The target is the Bacteriophage SP-beta YorD domain-containing protein from Bacillus cereus.

Target sequence: MRIYILVRDDIVVAYSEDIYLDGSIEMYIEEIPNDLIDGYYKLINGEIVIDEILKEEILNSQKPPVLDEPKPNEVDVLKQQNAFLTKQVAELNLSNKVLAQQQASLLKILAEKGIL

Starting nanobody, numbered sequentially rather than by an antibody scheme: QVQLQESGGGLVQAGGSLRLSCAVSGITVSDYEIYWYRQAPGKQRELVALILEDGSTKYADSAKGRFTISRDNTKNTVYLQMDNLKPEDTAVYYCNALYGPLQYWGQGTQVTVSS

Modelled complex:
Amino acid sequence: MRIYILVRDDIVVAYSEDIYLDGSIEMYIEEIPNDLIDGYYKLINGEIVIDEILKEEILNSQKPPVLDEPKPNEVDVLKQQNAFLTKQVAELNLSNKVLAQQQASLLKILAEKGIL
Amino acid sequence: QVQLQESGGGLVQAGGSLRLSCAVSGITVSDYEIYWYRQAPGKQRELVALILEDGSTKYADSAKGRFTISRDNTKNTVYLQMDNLKPEDTAVYYCNALYGPLQYWGQGTQVTVSS
């Protein structure tokens, strides 16, 4: 059957059989999955595939809270955010170091060729 | 925490009207595209109407001229006004808020149209 599929960051986020969605992709599919727009289907290389990691995250977010798990207070939430941000800063610093090394190598090549 | 809460469903006679509400908390509704889907028993979920951030709207052919989607930013709520209801409009109606790849779903509200 013909459908219009709207994809954002590779994720299938909407579809319609009769409404053209601005920026959507027209494609043929034999059967529409019941969970197609539940947030864990992706369009990769023209094929609709399930991201199993994303599926697990979404389904876990719909579970009721575990009764013996305390709710984080503001301090614990901030610590968790700080740990995440610290990791991101470390990864960016590593990327910057690699970029600086690539730039230095380029400058060396340009100097050897007499351009600088 | 983001929540979408549909309401306004129920039993109505054919030719009647209902107004569905999608009350949104945890996000500002005007920053999102809002979609209304419906699913009848044994059928696929189908898109009925949508409203974009700029207020522009689109409707399925089955809904044009009968359904009107609207947004009240002061109440952070989206409405689906359904007029001239038909038995074929019987379904669970879901709202969906979309921002890029990020989406949130409501739990749905039952609409039953008797002949």
């Amino acid at each position: 059957m013909r459908i219009y599929i709207l994809v954002r960051d590779d994720i299938v986020v909407a579809y319609s059989e009769d409404i053209y969605l601005d920026g959507s992709i027209e494609m043929y599919i034999e059967e529409i999955p019941n969970d197609l727009i539940d947030g864990y289907y992706k369009l990769i290389n023209g094929e609709i595939v399930i991201d199993e990691i994303l599926k697990e995250e979404i389904l876990n977010s719909q579970k009721p809270p575990v009764l013996d798990e305390p709710k984080p207070n503001e301090v614990d939430v901030l610590k968790q955010q700080n740990a995440f941000l610290t990791k991101q800063v470390a990864e960016l610093n590593l990327s910057n170091k690699v970029l600086a090394q690539q730039q230095a190598s380029l400058l060396k090549i340009l100097a050897e060729k007499g351009i600088l | 925490q983001v929540q979408l809460q549909e309401s306004g469903g129920g039993l109505v006679q054919a030719g009647g009207s209902l107004r569905l509400s999608c009350a949104v908390s945890g996000i500002t509704v005007s920053d999102y595209e809002i979609y209304w889907y419906r699913q009848a028993p044994g059928k696929q979920r189908e898109l009925v109407a949508l409203i974009l951030e700029d207020g522009s709207t689109k409707y399925a052919d089955s809904a044009k001229g009968r359904f009107t989607i609207s947004r009240d930013n002061t109440k952070n709520t989206v409405y689906l006004q359904m007029d001239n209801l038909k038995p074929e409009d019987t379904a669970v109606y879901y709202c969906n808020a979309l921002y890029g790849p990020l989406q949130y779903w409501g739990q749905g509200t039952q609409v039953t149209v008797s002949s």

Every verdict on binding here is computed from predicted structures, and nothing is measured.

Is the binder mutation set Tyr59→Leu/Asn96→Tyr/Pro101→Trp favourable or unfavourable for binding? Favourable, the predictions say, and this candidate becomes the incumbent. In CDR3, Asn96 had no steady contact, whereas the longer tyrosine hydrogen-bonds to the backbone of target Val13. Trp101 keeps proline's contact with target Asp9 and trades Arg8 for Ala90. Position 59, in CDR2, only grazes target Ile19 either way, while binder Tyr37 newly engages target Tyr15. No single mutation can claim the gain.

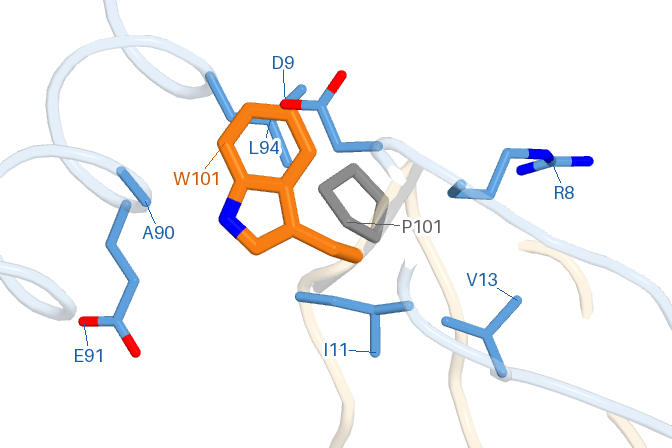
Pro101→Trp near target Arg8, Asp9 and Ala90, with the old side chain gray, the new one orange and target residues blue. Throughout, dashed lines are the polar contacts of just the one model drawn; the text counts only contacts that most of the models share.

What does Tyr35→Arg/Lys58→Thr/Trp101→Arg do to binding? It is predicted to weaken binding severely, leaving no reliable pose. In CDR1, Tyr35 rested on target Ala14, an unpromising partner for a charge. Lys58 lay against target Ile19, hydrogen-bonded to the Tyr20 backbone and formed a salt bridge with Asp22, which short, neutral threonine probably cannot match. Arg101 may also bring like charge near target Arg8.

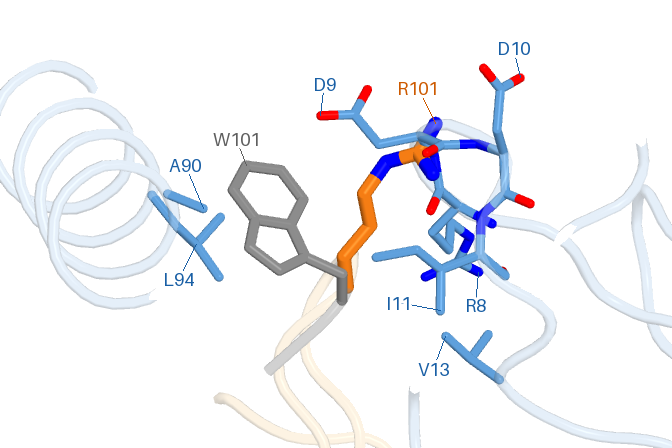
Trp101→Arg overlaid near target Arg8, Asp9 and Ala90.

Should Tyr99→Phe/Leu102→Phe go into affinity maturation? No; in the model it undermines binding. Both CDR3 residues leaned on target Leu94, and Leu102 also on Glu91. The pose shifts and neither phenylalanine finds a steady partner, so staying hydrophobic does not guarantee a fit.

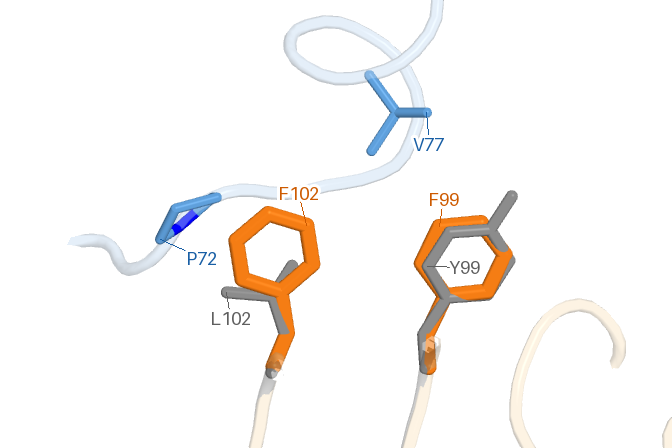
Leu102→Phe and Tyr99→Phe with target Pro72 and Val77.

Does Leu50→Phe/Leu98→Ala make a better or a worse binder? A much worse one by prediction, with no dependable docking. Leu98 covered target Val13, which alanine may be too short to do. Leu50, in CDR2, only brushed target Ile19 and Leu21, but a ring could crowd that spot.

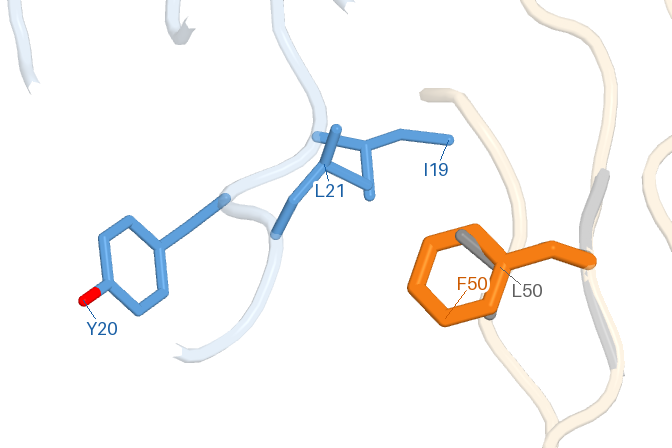
Leu50→Phe overlaid near target Ile19, Tyr20 and Leu21.

Does Lys58→Phe/Leu98→Ser/Leu102→Tyr impair binding? Yes, badly in the model, which finds no convincing complex. Phenylalanine cannot reproduce the salt bridge to target Asp22, small polar serine is poor cover for target Val13, and tyrosine adds bulk where leucine met target Glu91 and Leu94. Any of these could be responsible.

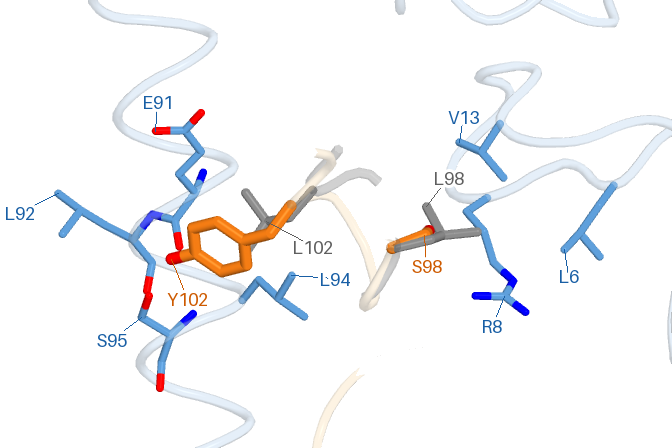
Leu102→Tyr and Leu98→Ser overlaid near target Val13, Glu91 and Leu94.

Is the Asp31→Glu/Lys58→Tyr candidate a stronger binder than the incumbent? No, it is predicted to be weaker. Position 31, in CDR1, has no steady contact before or after. Tyr58 merely skims target Ile19, losing lysine's bonds to target Tyr20 and Asp22, which is the likelier cause.

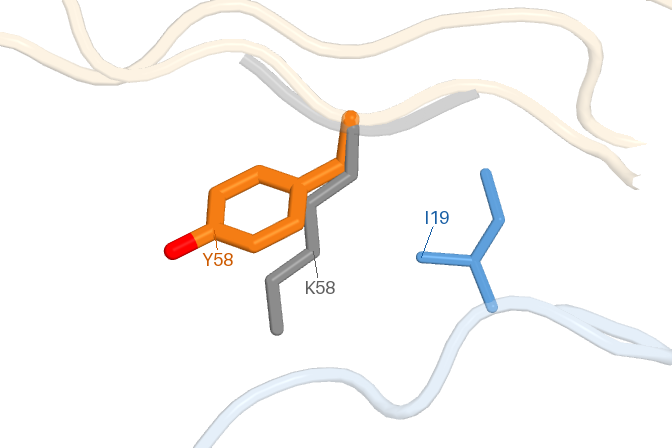
Lys58→Tyr beside target Ile19.

Is Leu59→Gln/Tyr99→Ile favourable or unfavourable? Unfavourable, as computed. Gln59 still grazes target Ile19, and Ile99 still meets target Leu94, so these contacts do not explain the decline. Binder Glu46 does come near target Glu17, a possible source of repulsion.

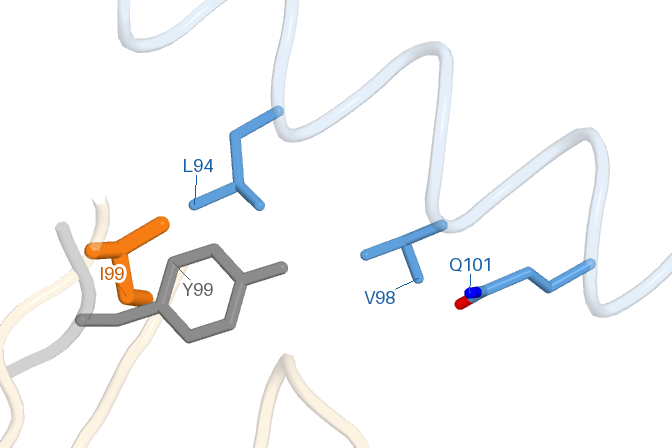
Tyr99→Ile with target Leu94, Val98 and Gln101.

What does Leu59→Ala/Tyr96→Phe/Tyr99→Gly do to binding? It weakens predicted binding. Lacking the hydroxyl, Phe96 loses the hydrogen bond to the backbone of target Val13 and makes only glancing contacts. Gly99 gives up target Leu94, while Ala59 remains marginal. The hydroxyl is a plausible explanation, though it is not tested alone.

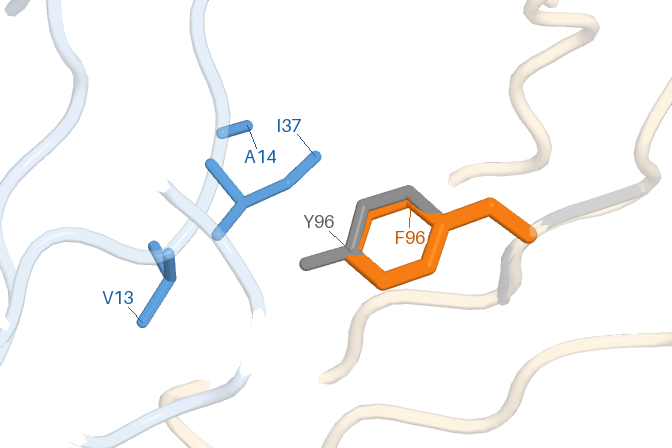
Tyr96→Phe with target Val13, Ala14 and Ile37.

Should Tyr35→Phe/Tyr99→Met/Gly100→Phe be carried forward? It is optional, since modelled binding seems unaffected, and the incumbent stays. Phe35 sits on target Ala14 as tyrosine did, and position 100 still only brushes target Arg8 and Val13. Met99 loses target Leu94, suggesting that this contact is dispensable.

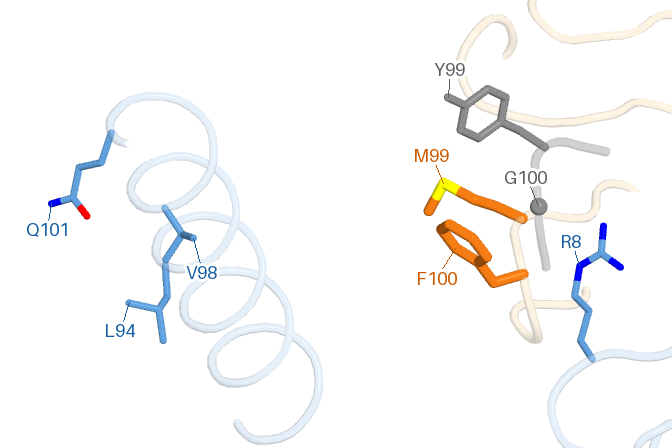
Gly100→Phe and Tyr99→Met with target Arg8, Leu94 and Val98.

Is the binder better or worse with Tyr35→Phe/Gly100→Glu? Neither; its predicted binding stays comparable. Phe35 again holds target Ala14, so the ring seems to suffice without a hydroxyl. Glu100 forms no salt bridge with target Arg8, a reminder that nearby opposite charges need not pair.

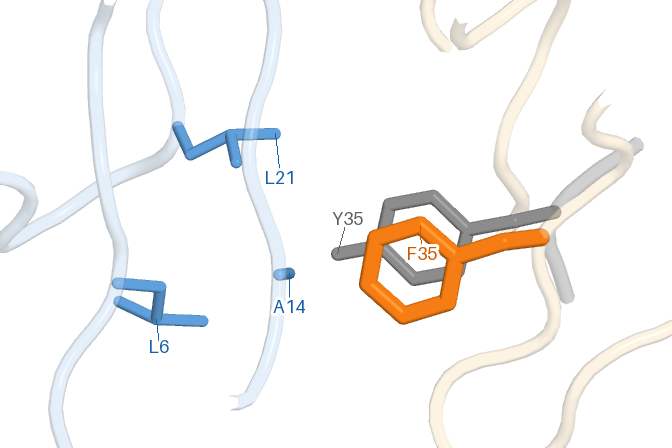
Tyr35→Phe with target Leu6, Ala14 and Leu21.

Does Ile34→Met/Tyr99→Arg/Leu102→Ile impair binding? No; computed binding is left intact, though the incumbent is kept. Position 34, in CDR1, has no steady partner in either form. Arg99 and Ile102 let go of target Leu94, and Ile102 of Glu91 too, so that patch appears to contribute little.

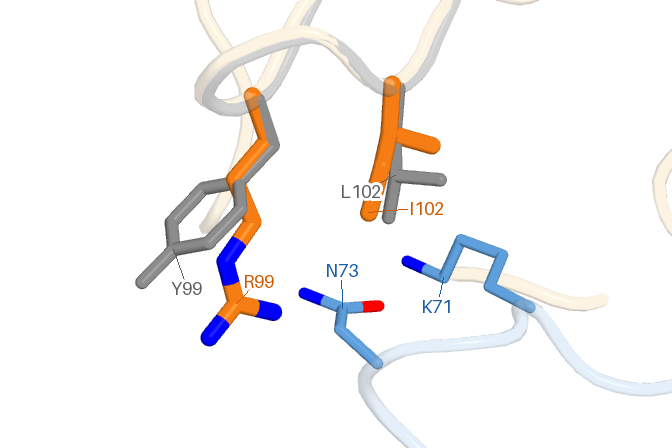
Leu102→Ile and Tyr99→Arg with target Lys71 and Asn73.

Is the Tyr96→Asp/Tyr99→Ser candidate stronger than the incumbent? No, it is predicted to be far weaker and has no trustworthy pose. Aspartate is short and normally cannot donate a hydrogen bond as tyrosine could to the backbone of target Val13. It also brings charge to a hydrophobic spot. Ser99, replacing a contact with target Leu94, may share the blame.

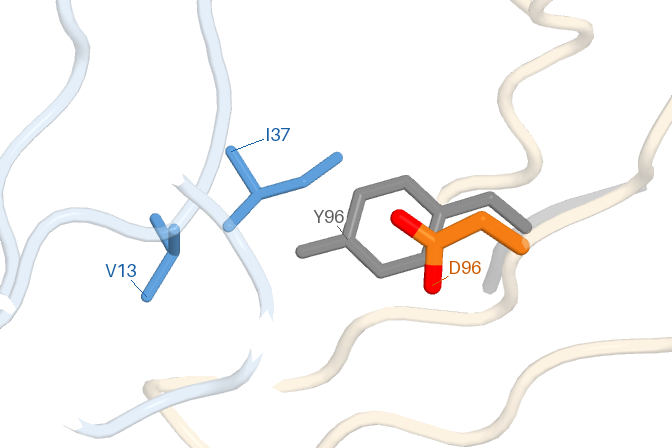
Tyr96→Asp near target Val13 and Ile37.

Is Lys58→Ser/Tyr96→Phe favourable or unfavourable? Strongly unfavourable in the model, and the pose moves. Ser58 loses the bonds to target Tyr20 and Asp22 and scarcely reaches Ile19, while Phe96 loses the bond to target Val13. Binder Gln103 picks up that backbone instead, evidently without compensating.

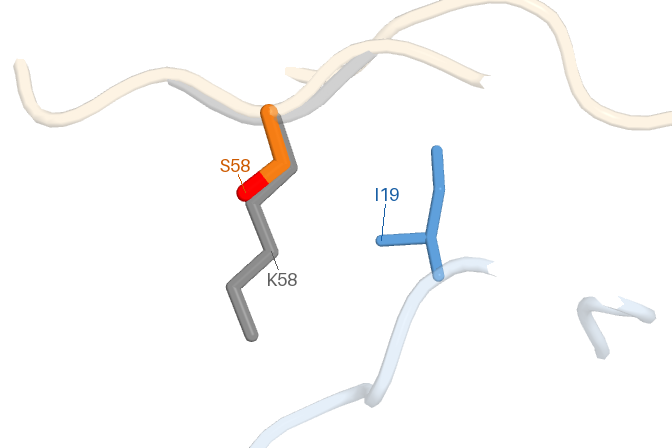
Lys58→Ser beside target Ile19.

What does Leu59→Tyr/Leu102→Phe do to binding? It sharply weakens predicted binding. The restored Tyr59 only grazes target Ile19, as leucine did. Phe102 leaves target Glu91 and Leu94, and the pose shifts. Since Ile102 lost those contacts harmlessly, the ring's bulk is a better suspect, although the reversion at 59 may matter too.

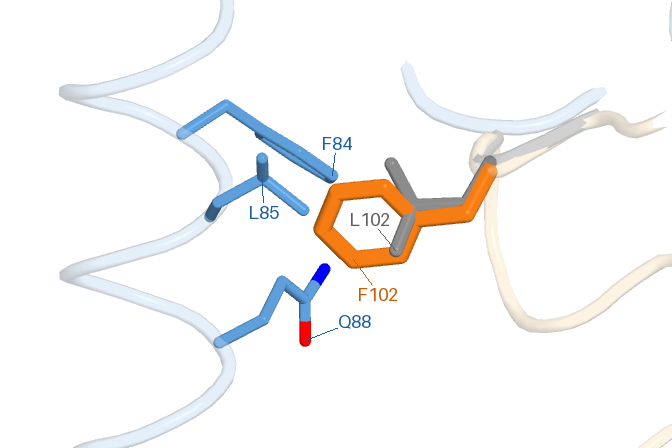
Leu102→Phe with target Phe84, Leu85 and Gln88.

Should Trp101→Ile/Gln103→Leu go into affinity maturation? Yes; it boosts predicted binding, and this candidate becomes the incumbent. Tryptophan touched target Asp9 and Ala90, whereas compact isoleucine nestles against Arg8, Asp9 and Ile11, presumably fitting their nonpolar portions better. Leu103, also in CDR3, exchanges a hydrogen bond to the backbone of target Ile37 for packing against Asp38. Binder Trp105 now bonds to that backbone, binder Tyr96 adds contact with Ile37, and binder Gln39 bonds to target Asn34. The credit belongs to the pair.

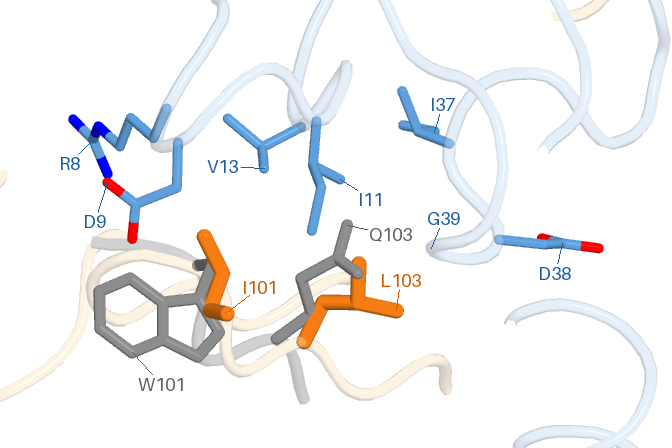
Trp101→Ile and Gln103→Leu with target Arg8, Asp9, Ile11, Ile37 and Asp38.

Does Leu59→Ala/Gly100→Ala make a better or a worse binder? Neither; the prediction is comparable and the incumbent stands. Both positions remain peripheral, 59 by target Ile19 and 100 by target Arg8 and Val13. Binder Leu103 slips off target Asp38 at no evident cost.

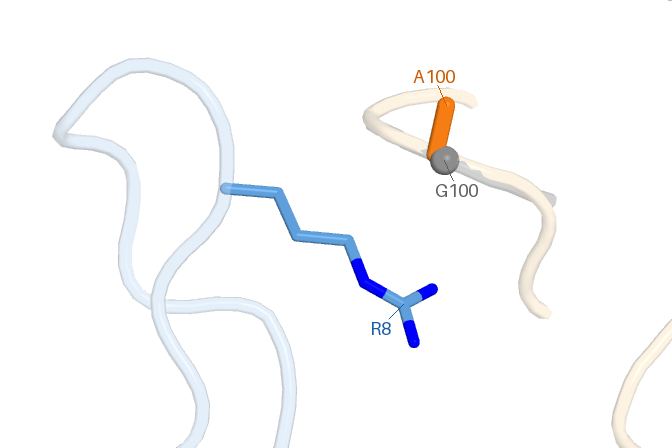
Gly100→Ala beside target Arg8.

Does Leu50→Ile/Tyr96→Asn/Leu103→Trp impair binding? Yes, severely by prediction, and no credible pose emerges. Asparagine, as in the starting design, is probably too short to replace tyrosine's contacts with target Val13 and Ile37. Tryptophan may overfill the space by target Asp38, and Ile50 changes the shape presented to target Ile19 and Leu21.

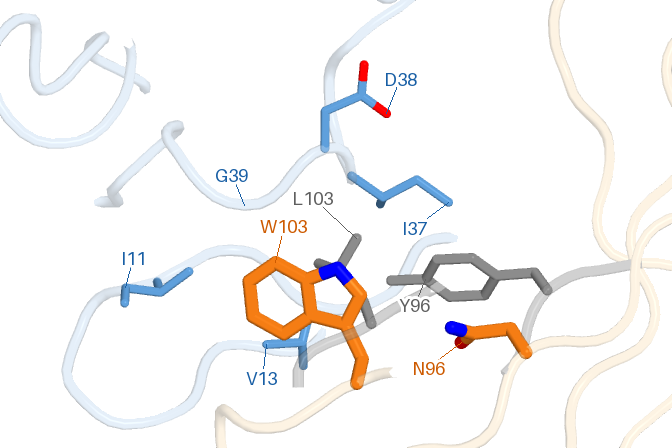
Leu103→Trp and Tyr96→Asn near target Val13, Ile37 and Asp38.

Is the Leu103→Arg/Tyr104→Val candidate stronger than the incumbent? No, it is computed to be weaker. Arg103 replaces leucine's packing with hydrogen bonds to the backbones of target Ile37 and Asp38 and contact with Gly39. Val104 brushes target Gln81, where tyrosine had no steady partner. Meanwhile binder Ile101 loses target Ile11 and binder Trp105 loses its backbone bond, so the new bonds may come at the expense of better contacts.

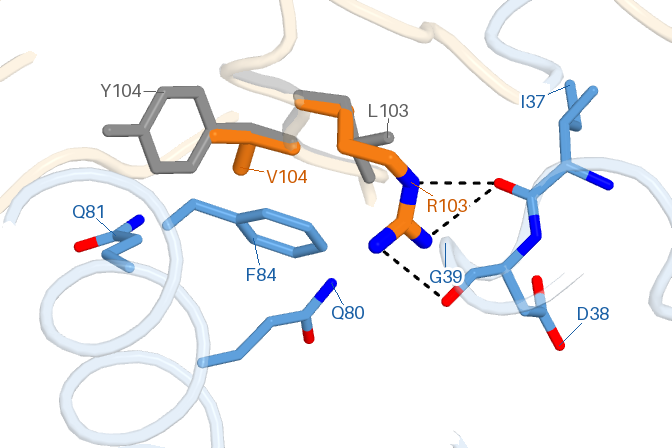
Leu103→Arg and Tyr104→Val with target Ile37, Asp38, Gly39 and Gln81.

The best design overall carries Tyr59→Leu/Asn96→Tyr/Pro101→Ile/Gln103→Leu. It is predicted to bind far better than the start, with moderate confidence in its interface.

Final sequence: QVQLQESGGGLVQAGGSLRLSCAVSGITVSDYEIYWYRQAPGKQRELVALILEDGSTKLADSAKGRFTISRDNTKNTVYLQMDNLKPEDTAVYYCYALYGILLYWGQGTQVTVSS

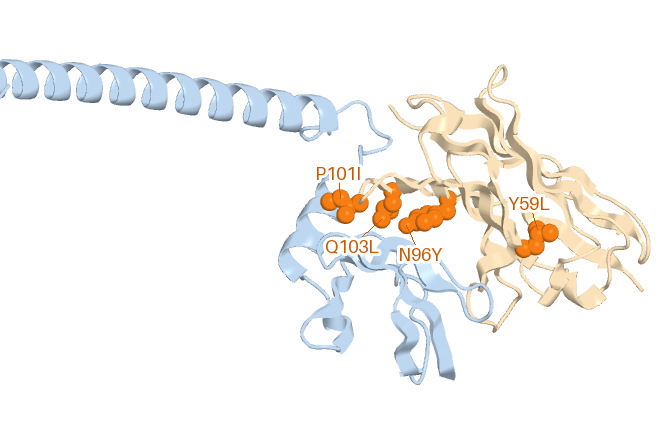
The final complex, with the target pale blue, the binder pale orange and side chains that differ from the start as orange spheres.

The predictions favor a binder that covers the target's strand from Ile11 to Ser16 and the loops around Ile19 and Ile37. Much of that work falls to unmutated framework: binder Tyr37 and Arg45 bond to the backbone of target Tyr15, Gln44 and Gln39 hold target Ile32 and Asn34, Leu47 and Ala60 cover target Ile19, and Trp105 meets target Ile37 and Asp38. In CDR1, Glu33 pairs with target Arg8.

Among the binder positions varied, the predictions favor lysine at 58 for its reach and charge, tyrosine at 96 for its ring and hydroxyl, and an aromatic ring at 35. They also favor medium aliphatic side chains: leucine at 50, 98 and 103, isoleucine at 101, and leucine or isoleucine at 102. Position 100 is tolerant, while 59 and 99 give mixed results. Although the mutations always came in groups, the pattern argues against replacing Lys58 or Tyr96, shrinking Leu98, or putting a ring at 102.